Mutations in a minibinder against a bacterial type 1 glutamine amidotransferase domain-containing protein

The binder covered the target's N-terminal strand, the short helices and loops that follow it, and one side of the C-terminal helix. This surface is largely hydrophobic, with acidic residues at its edges. Every structure here was computed, and every statement about binding rests on a prediction, not a measurement.

Target sequence: SDSIYFTGGHGVMWDFPDDAGLQRLTREIYQRGGIVSSVCHGYCGLLNTRLDDGRLLVAGRRLTGYSWIEEVLAGVARKVPYNVEEEMKRRGALYERSLLPFTSKVVVDGRLVTGQNPQSAKATAEQVAALLG

Starting 76-residue binder: MKIELRGKHTVNVRGRLFPIVIVDISRPGKNRTLIFVVSVDPDKTLDVELVETKDGATVTIRVDDDVVASIELPVD

In silico complex, binder last:
Amino acid sequence: SDSIYFTGGHGVMWDFPDDAGLQRLTREIYQRGGIVSSVCHGYCGLLNTRLDDGRLLVAGRRLTGYSWIEEVLAGVARKVPYNVEEEMKRRGALYERSLLPFTSKVVVDGRLVTGQNPQSAKATAEQVAALLG
Amino acid sequence: MKIELRGKHTVNVRGRLFPIVIVDISRPGKNRTLIFVVSVDPDKTLDVELVETKDGATVTIRVDDDVVASIELPVD
């Protein structure tokens, strides 16, 4: 089984969510027992992936990603095209974040591994590497 | 350890095209590959650096000067 890691950066918010190829690749990797992961804004790539049974990958799943409060505090809330945290919650994701902004948080829900922010990148990568074996 | 660039997609969002590059990393003796999904604007350079050690390798992915991913992977 393969694994997929969606990288961060605000630019990904225009690129990732509606790419049918990425949705198919993510579905295939996850359903074959692979690892699906993201860091920071990269979690927007998970928004619209559906499994073969039609359910959204993220529905009912624990995850994290760049929080709206961090967008506001970093001064970029007016520059981003949508609120990914809100969109995840609307899709039924069980969004988690660190108590303090800009501190490390990784959420591991089986084969779904997500890191909240750039400060989480090292810990997220360590979890992915561990699951890769 | 092998690194391949696979699939360069352009996503149309409101008439703007966004290049997506898939960085595919294979490890000898391991059945699992690791795929990073990276957005690379046309003006920017994607760099993938592999530094091998006796116990594994570190893969670092940069877009221009920005590190967008770094991971340490064990090898057999």
């Amino acid at each position: 089984s393969d694994s997929i890691y969606f990288t961060g950066g605000h630019g990904v918010m225009w690129d990732f969510p509606d790419d049918a190829g990425l949705q198919r690749l993510t579905r295939e990797i996850y359903q074959r027992g692979g690892i699906v992961s993201s860091v920071c804004h990269g979690y927007c790539g998970l928004l619209n992936t559906r499994l073969d049974d039609g359910r959204l990958l993220v529905a009912g799943r624990r995850l994290t990603g760049y929080s709206w409060i961090e967008e506001v505090l970093a001064g970029v809330a007016r520059k981003v095209p949508y609120n990914v945290e809100e969109e995840m919650k609307r899709r039924g994701a069980l969004y988690e974040r660190s108590l303090l902004p800009f501190t490390s948080k990784v959420v591991v829900d089986g084969r779904l591994v997500t890191g909240q922010n750039p400060q989480s990148a090292k810990a997220t990568a360590e979890q992915v590497a561990a699951l890769l074996g | 350890m092998k690194i391949e660039l696979r699939g360069k997609h352009t996503v149309n969002v409101r008439g703007r095209l966004f290049p997506i590059v898939i960085v595919d990393i294979s490890r000898p003796g391991k059945n699992r590959t690791l795929i990073f999904v990276v957005s690379v604007d046309p003006d920017k350079t994607l760099d993938v650096e592999l530094v091998e050690t006796k116990d594994g390798a570190t893969v670092t992915i940069r877009v221009d000067d920005d590190v967008v991913a770094s991971i340490e992977l064990p090898v057999d």

At the start, binder strand 3 paired with the target's strand through backbone hydrogen bonds from Thr33, Ile35 and Val37. Binder strand 2 lay against target Asp15, and strand 6 reached the C-terminal helix. Each candidate was made from, and compared with, the best design up to that point, called the parent sequence. Mutations always refer to the binder.

As a result of p.Val37Phe, predicted affinity decreased sharply. Binder Val37 had nestled among target Ile4, Phe6, Phe16 and Leu22 while its backbone bonded to Tyr5 and Thr7. The candidate had no reliable bound structure and was dropped. A phenyl ring was probably too large to fit there without prying the paired strands apart.

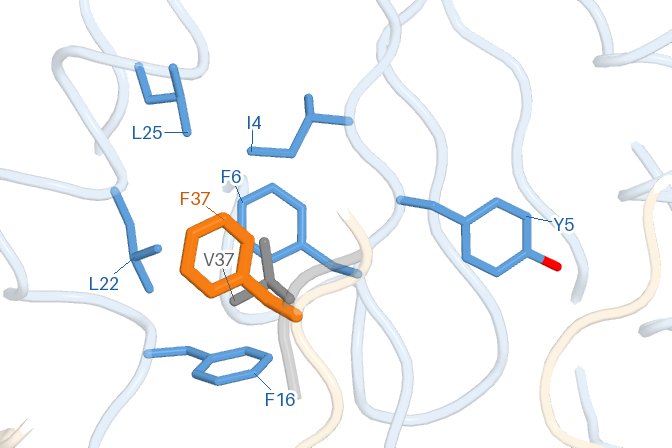
The p.Val37Phe mutation beside target Ile4, Phe6, Phe16 and Leu22, with the old side chain gray, the new one orange and target residues blue. In every panel, a dashed line is a polar contact in that particular model; the text follows the consensus of the predictions, so the two can differ.

For the p.Arg27Ile + p.Val40Leu + p.Thr45Ile variant, the interface was predicted to bind far better. Binder Arg27 had only grazed target Leu132 and Gly133, and none of the new side chains made a lasting target contact. Elsewhere, binder Ile22 gained packing on target Leu22, Arg32 a salt bridge to target Asp2, and Thr33 packing on target Ser1, while Thr33 and Leu34 lost contacts with target Ser3. The more hydrophobic residues may have acted through the binder's own fold, though none could be credited alone. All three entered the parent sequence.

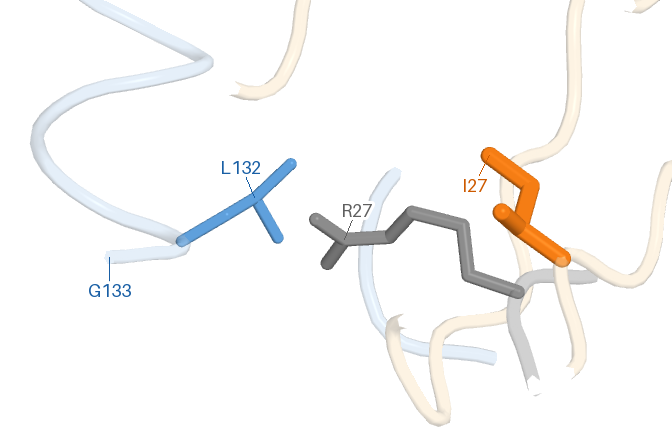
The p.Arg27Ile mutation near target Leu132 and Gly133.

For the p.Arg32Tyr + p.Phe36Leu + p.Val38Thr variant, the predicted binding affinity declined steeply. Binder Arg32 had linked the target's two ends, pairing with Asp2 and hydrogen bonding to the Leu132 backbone. Binder Phe36 had rested on target Tyr5, and Val38 had brushed Thr7 and Phe16. The mutations removed a positive charge, shrank a packing surface and added polarity to the strand, and any of these might explain why no dependable complex emerged. The parent sequence stayed.

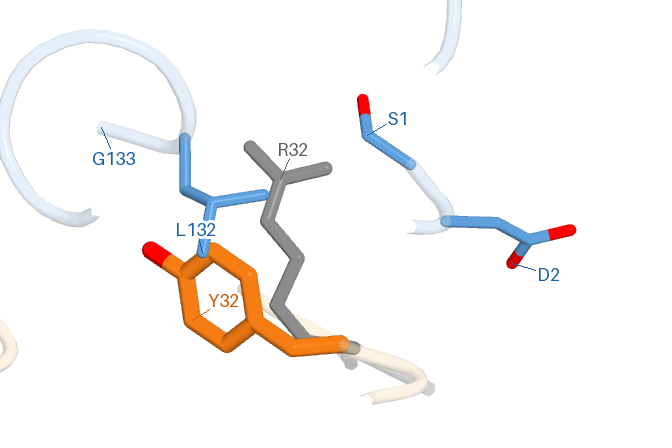
The p.Arg32Tyr mutation with target Ser1, Asp2, Leu132 and Gly133.

With p.Thr33Asp + p.Val38Ser + p.Ile71Leu, predicted affinity fell a long way. Binder Thr33 had bonded through its backbone to target Asp2, and Ile71 had packed on target Tyr5 and Ala125. An aspartate could have repelled Asp2, and all three mutations removed β-branched side chains, which favor strands. The bound arrangement was too uncertain to separate these possibilities, and none of the mutations was kept.

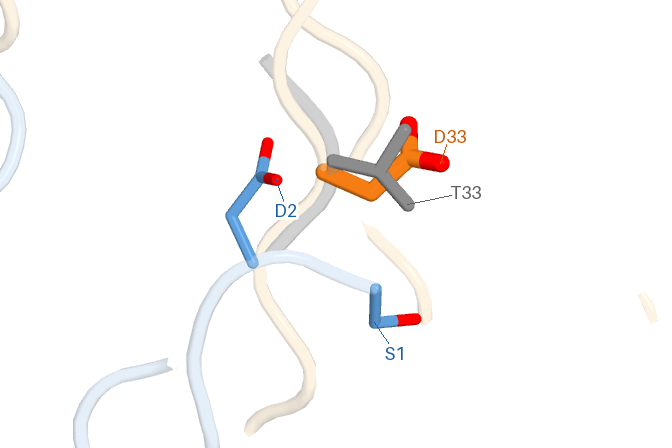
The p.Thr33Asp mutation next to target Ser1 and Asp2.

The p.Leu34Ile variant was predicted to bind much worse. Either side chain packed on target Leu132, but the surroundings shifted. Binder Ala69 and Ile71 left target Tyr5, Ile71 picked up Val128 and Ala129, and Arg32 lost its salt bridge, although Thr33 regained a backbone bond to target Ser3. Moving the branch point closer to the backbone may have changed how the sheet sat on the target. Leucine was retained.

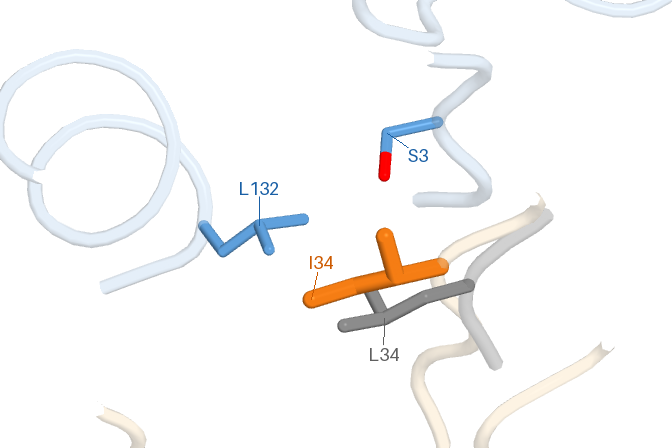
The p.Leu34Ile mutation beside target Ser3 and Leu132.

For p.Ser26Ile + p.Arg32Lys + p.Val38Asp, computed affinity declined heavily. Binder Ser26 had made no regular target contact. Lysine kept the charge of Arg32 but lacked the broad guanidinium group suited to reaching both target Asp2 and the Leu132 backbone, while aspartate put a charge in place of a hydrophobic strand residue. No trustworthy complex was available to apportion the loss, and the candidate was set aside.

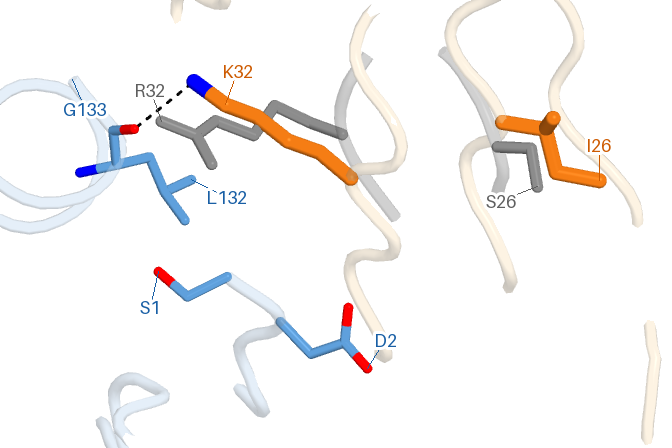
The p.Arg32Lys and p.Ser26Ile mutations, with target Ser1, Asp2, Leu132 and Gly133.

As a result of p.Leu40Val + p.Ile45Thr + p.Leu73Ile, predicted affinity decreased. The first two mutations restored starting residues at positions that had no stable target contact either way. Binder Leu73 had reached target Ala129 and Leu132, whereas isoleucine reached only Ala129. Reduced coverage of the helix was a plausible cause, but the reversions could also have contributed. The parent sequence was unchanged.

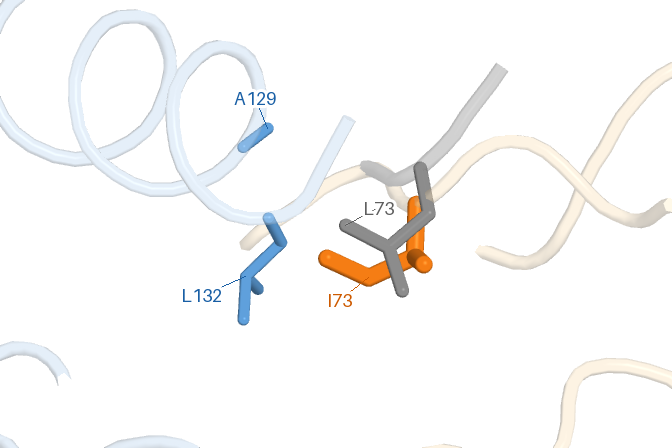
The p.Leu73Ile mutation against target Ala129 and Leu132.

For the p.Thr33Ser variant, the modelled interface bound worse. Serine preserved the packing on target Ser1 and the backbone bonds to Asp2, and even added a hydrogen bond to Ser1, so the contacts did not explain the result. Threonine's stronger preference for strands may have mattered more than a bond to a chain end. Threonine stayed.

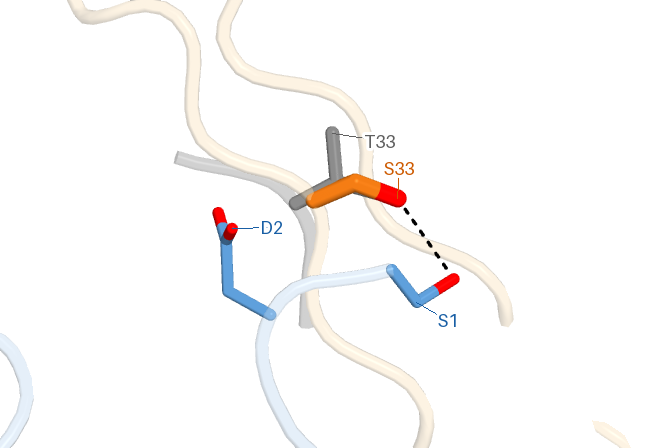
The p.Thr33Ser mutation next to target Ser1 and Asp2.

For p.Ile71Leu on its own, predicted binding affinity declined greatly. Binder Ile71 had spanned target Tyr5 on the strand and Ala125 on the helix. Leucine touched only the helix, at Ala125, Val128 and Ala129, and the salt bridge from binder Arg32 disappeared. The resemblance to p.Leu34Ile suggested that extra helix contact was a poor trade for packing on Tyr5. The mutation was not adopted.

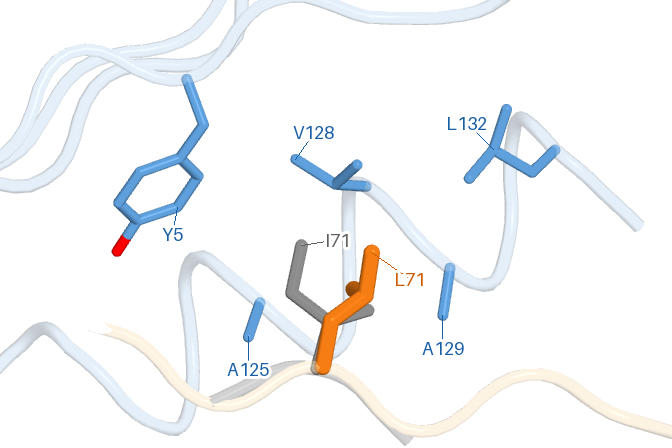
The p.Ile71Leu mutation among target Tyr5, Ala125, Val128, Ala129 and Leu132.

The mutations p.Arg32Tyr + p.Leu34Tyr + p.Ala69Arg brought a large drop in predicted affinity. Binder Arg32 and Leu34 had both lain against target Leu132, and the small Ala69 against target Tyr5. Two aromatic rings and a long charged side chain may have crowded this region, but the candidate could not be placed on the target with any certainty. It went no further.

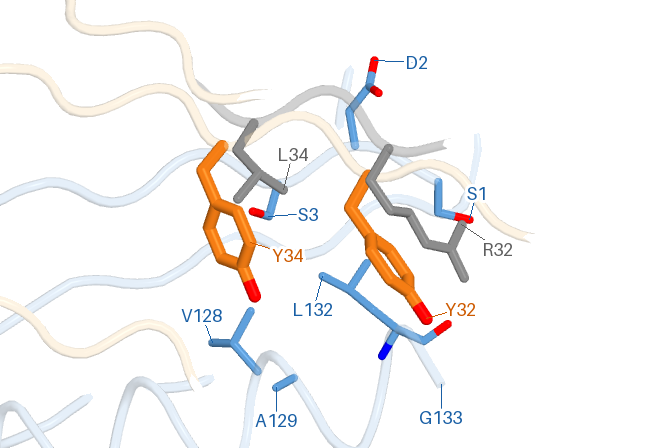
The p.Arg32Tyr and p.Leu34Tyr mutations near target Asp2, Ser3, Val128 and Leu132.

The p.Ile35Val + p.Val38Ala + p.Leu73Arg variant was expected to bind far worse. Binder Ile35 had packed on target Ser1, Ile4 and Leu25 from the middle of the paired strand. Valine and alanine each removed hydrophobic bulk, and arginine brought a charge to where Leu73 had met target Ala129 and Leu132. No credible complex formed in the prediction, the individual effects remained unknown, and the parent sequence stood.

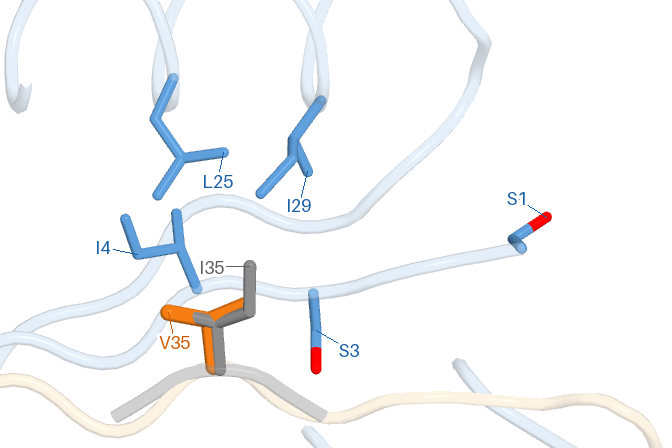
The p.Ile35Val mutation with target Ser1, Ile4, Leu25 and Ile29.

For p.Val37Trp + p.Ser39Phe + p.Ser70Leu, computed affinity declined drastically. Binder Ser39 had packed on target Val12 and hydrogen bonded to Asp15, which phenylalanine's side chain cannot do, and Ser70 had only skimmed target Ala125. Tryptophan was larger still than the phenylalanine tried at position 37, so crowding was a likely, though not isolated, cause. The binding mode was unresolved and the candidate was discarded.

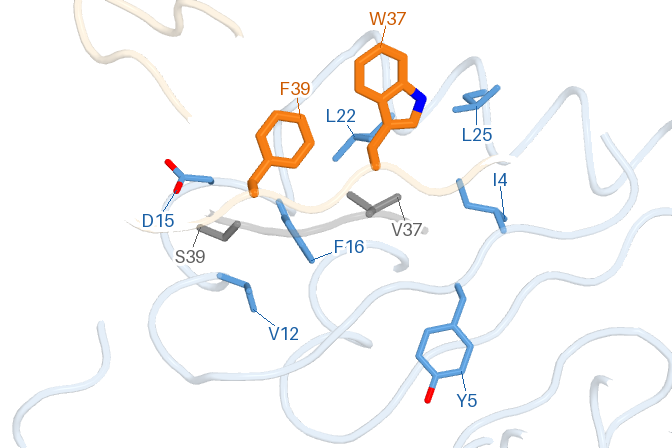
The p.Val37Trp and p.Ser39Phe mutations, laid onto the parent sequence's pose, with target Ile4, Val12, Asp15, Phe16 and Leu22.

As a result of p.Pro19Tyr, predicted affinity increased. Binder Pro19 had been in marginal contact with target Asp15, and tyrosine had no consistent target contact. Nearby, binder Lys8 gained a salt bridge to target Asp19 and Arg16 packed on target Gly11 and Asp15, while Ile20 gave up target Asp15, Asp19 and Leu22. Replacing proline restores a backbone hydrogen bond donor, which may have let strand 2 and its neighbors settle differently against this acidic patch. Tyr19 joined the parent sequence.

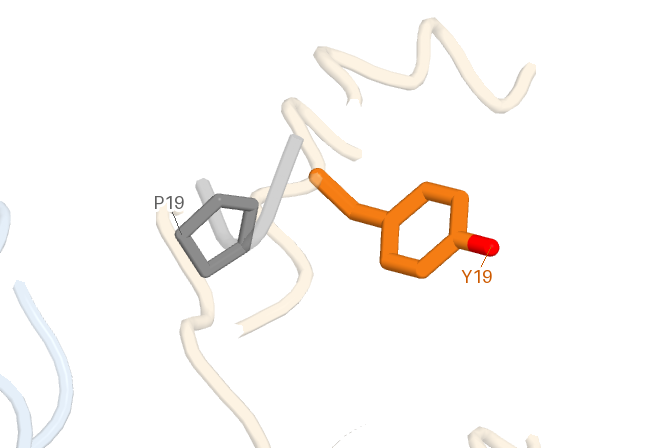
The p.Pro19Tyr mutation, with the old binder laid onto the new pose and no target residue near enough to be drawn.

For the p.Thr33Ser + p.Val38Asp + p.Ser39Asn variant, the interface was predicted to bind much worse. Serine at position 33 had already been unfavorable alone, asparagine altered the binder side chain that bonded to target Asp15, and aspartate replaced a valine in slight contact with target Thr7. No convincing bound structure showed which mattered most, and all three were left out.

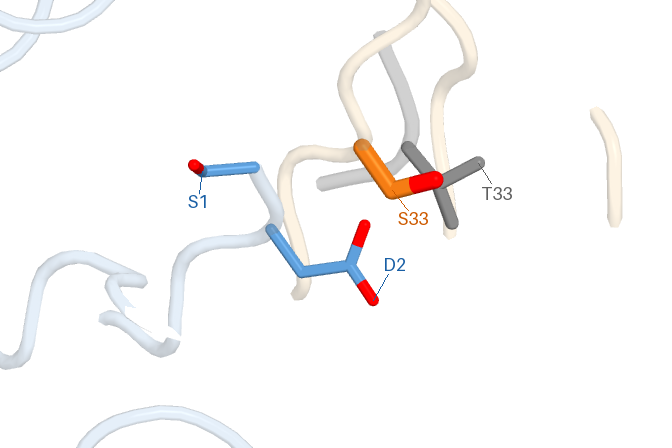
The p.Thr33Ser mutation beside target Ser1 and Asp2.

For p.Arg32Lys + p.Val38Asp + p.Asp43Gly, predicted binding affinity declined severely. In this parent sequence, Arg32 packed on target Asp2 and Leu132 and bonded to the Leu132 backbone, but no longer formed the salt bridge. Binder Asp43 lay in a loop without persistent target contact. The complex was again indeterminate, and with Asp38 present the loss could not be pinned on lysine or glycine. The candidate was not kept.

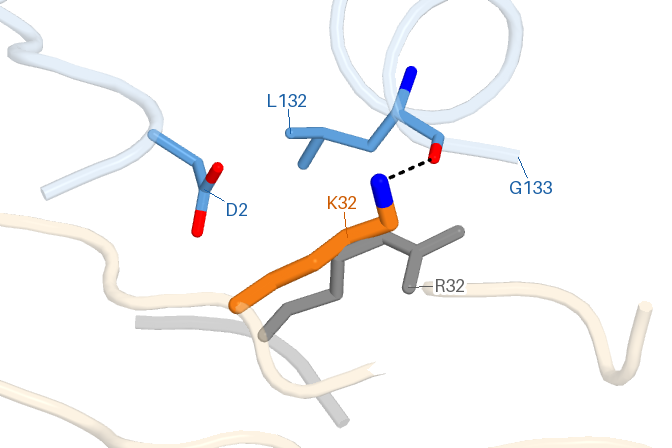
The p.Arg32Lys mutation with target Asp2, Leu132 and Gly133.

With p.Val38Asp alone, predicted affinity decreased sharply. Binder Val38 had hardly touched target Thr7, yet replacing it left no reliable bound structure. Valine probably supported the pairing strand and the binder's own packing, a role for which charged aspartate is ill suited. This mutation could thus have accounted for the other losses involving Asp38. Candidates with threonine, serine or alanine here fit the same reading, though each carried other mutations. Valine was retained.

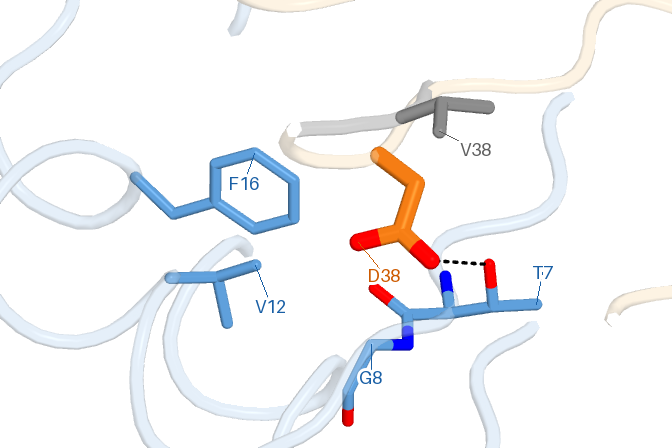
The p.Val38Asp mutation near target Thr7, Gly8, Val12 and Phe16.

The best design overall carried p.Pro19Tyr + p.Arg27Ile + p.Val40Leu + p.Thr45Ile. It had a confidently modelled interface and was predicted to bind far better than the starting binder.

Final binder sequence: MKIELRGKHTVNVRGRLFYIVIVDISIPGKNRTLIFVVSLDPDKILDVELVETKDGATVTIRVDDDVVASIELPVD

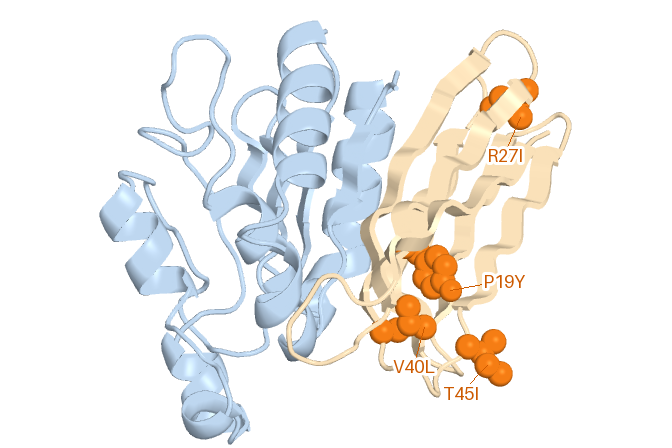
The whole final complex, with the target pale blue, the binder pale orange and side chains that differ from the start as orange spheres.

The predictions favored a binder that paired an intact strand with the target's N-terminal strand, using β-branched Thr33, Ile35 and Val37, with position 37 compact enough to sit among target Ile4, Phe6, Phe16 and Leu22. They favored Leu34 against target Leu132, Ile71 spanning target Tyr5 and Ala125, and valine at position 38. The best design also kept Phe36 and Ala69 on target Tyr5, Leu73 on the C-terminal helix and Arg32 between the target's ends, although these were never varied singly. At the acidic edge, it offered Lys8 to target Asp19, and Asn12, Arg16 and Ser39 to target Asp15.

The predictions argued against aromatic bulk at position 37, aspartate at 38, serine at 33, and swapping leucine and isoleucine at 34 or 71. The predicted gains came from positions with little or no target contact, which suggested preserving the central contacts and refining the fold that presents them.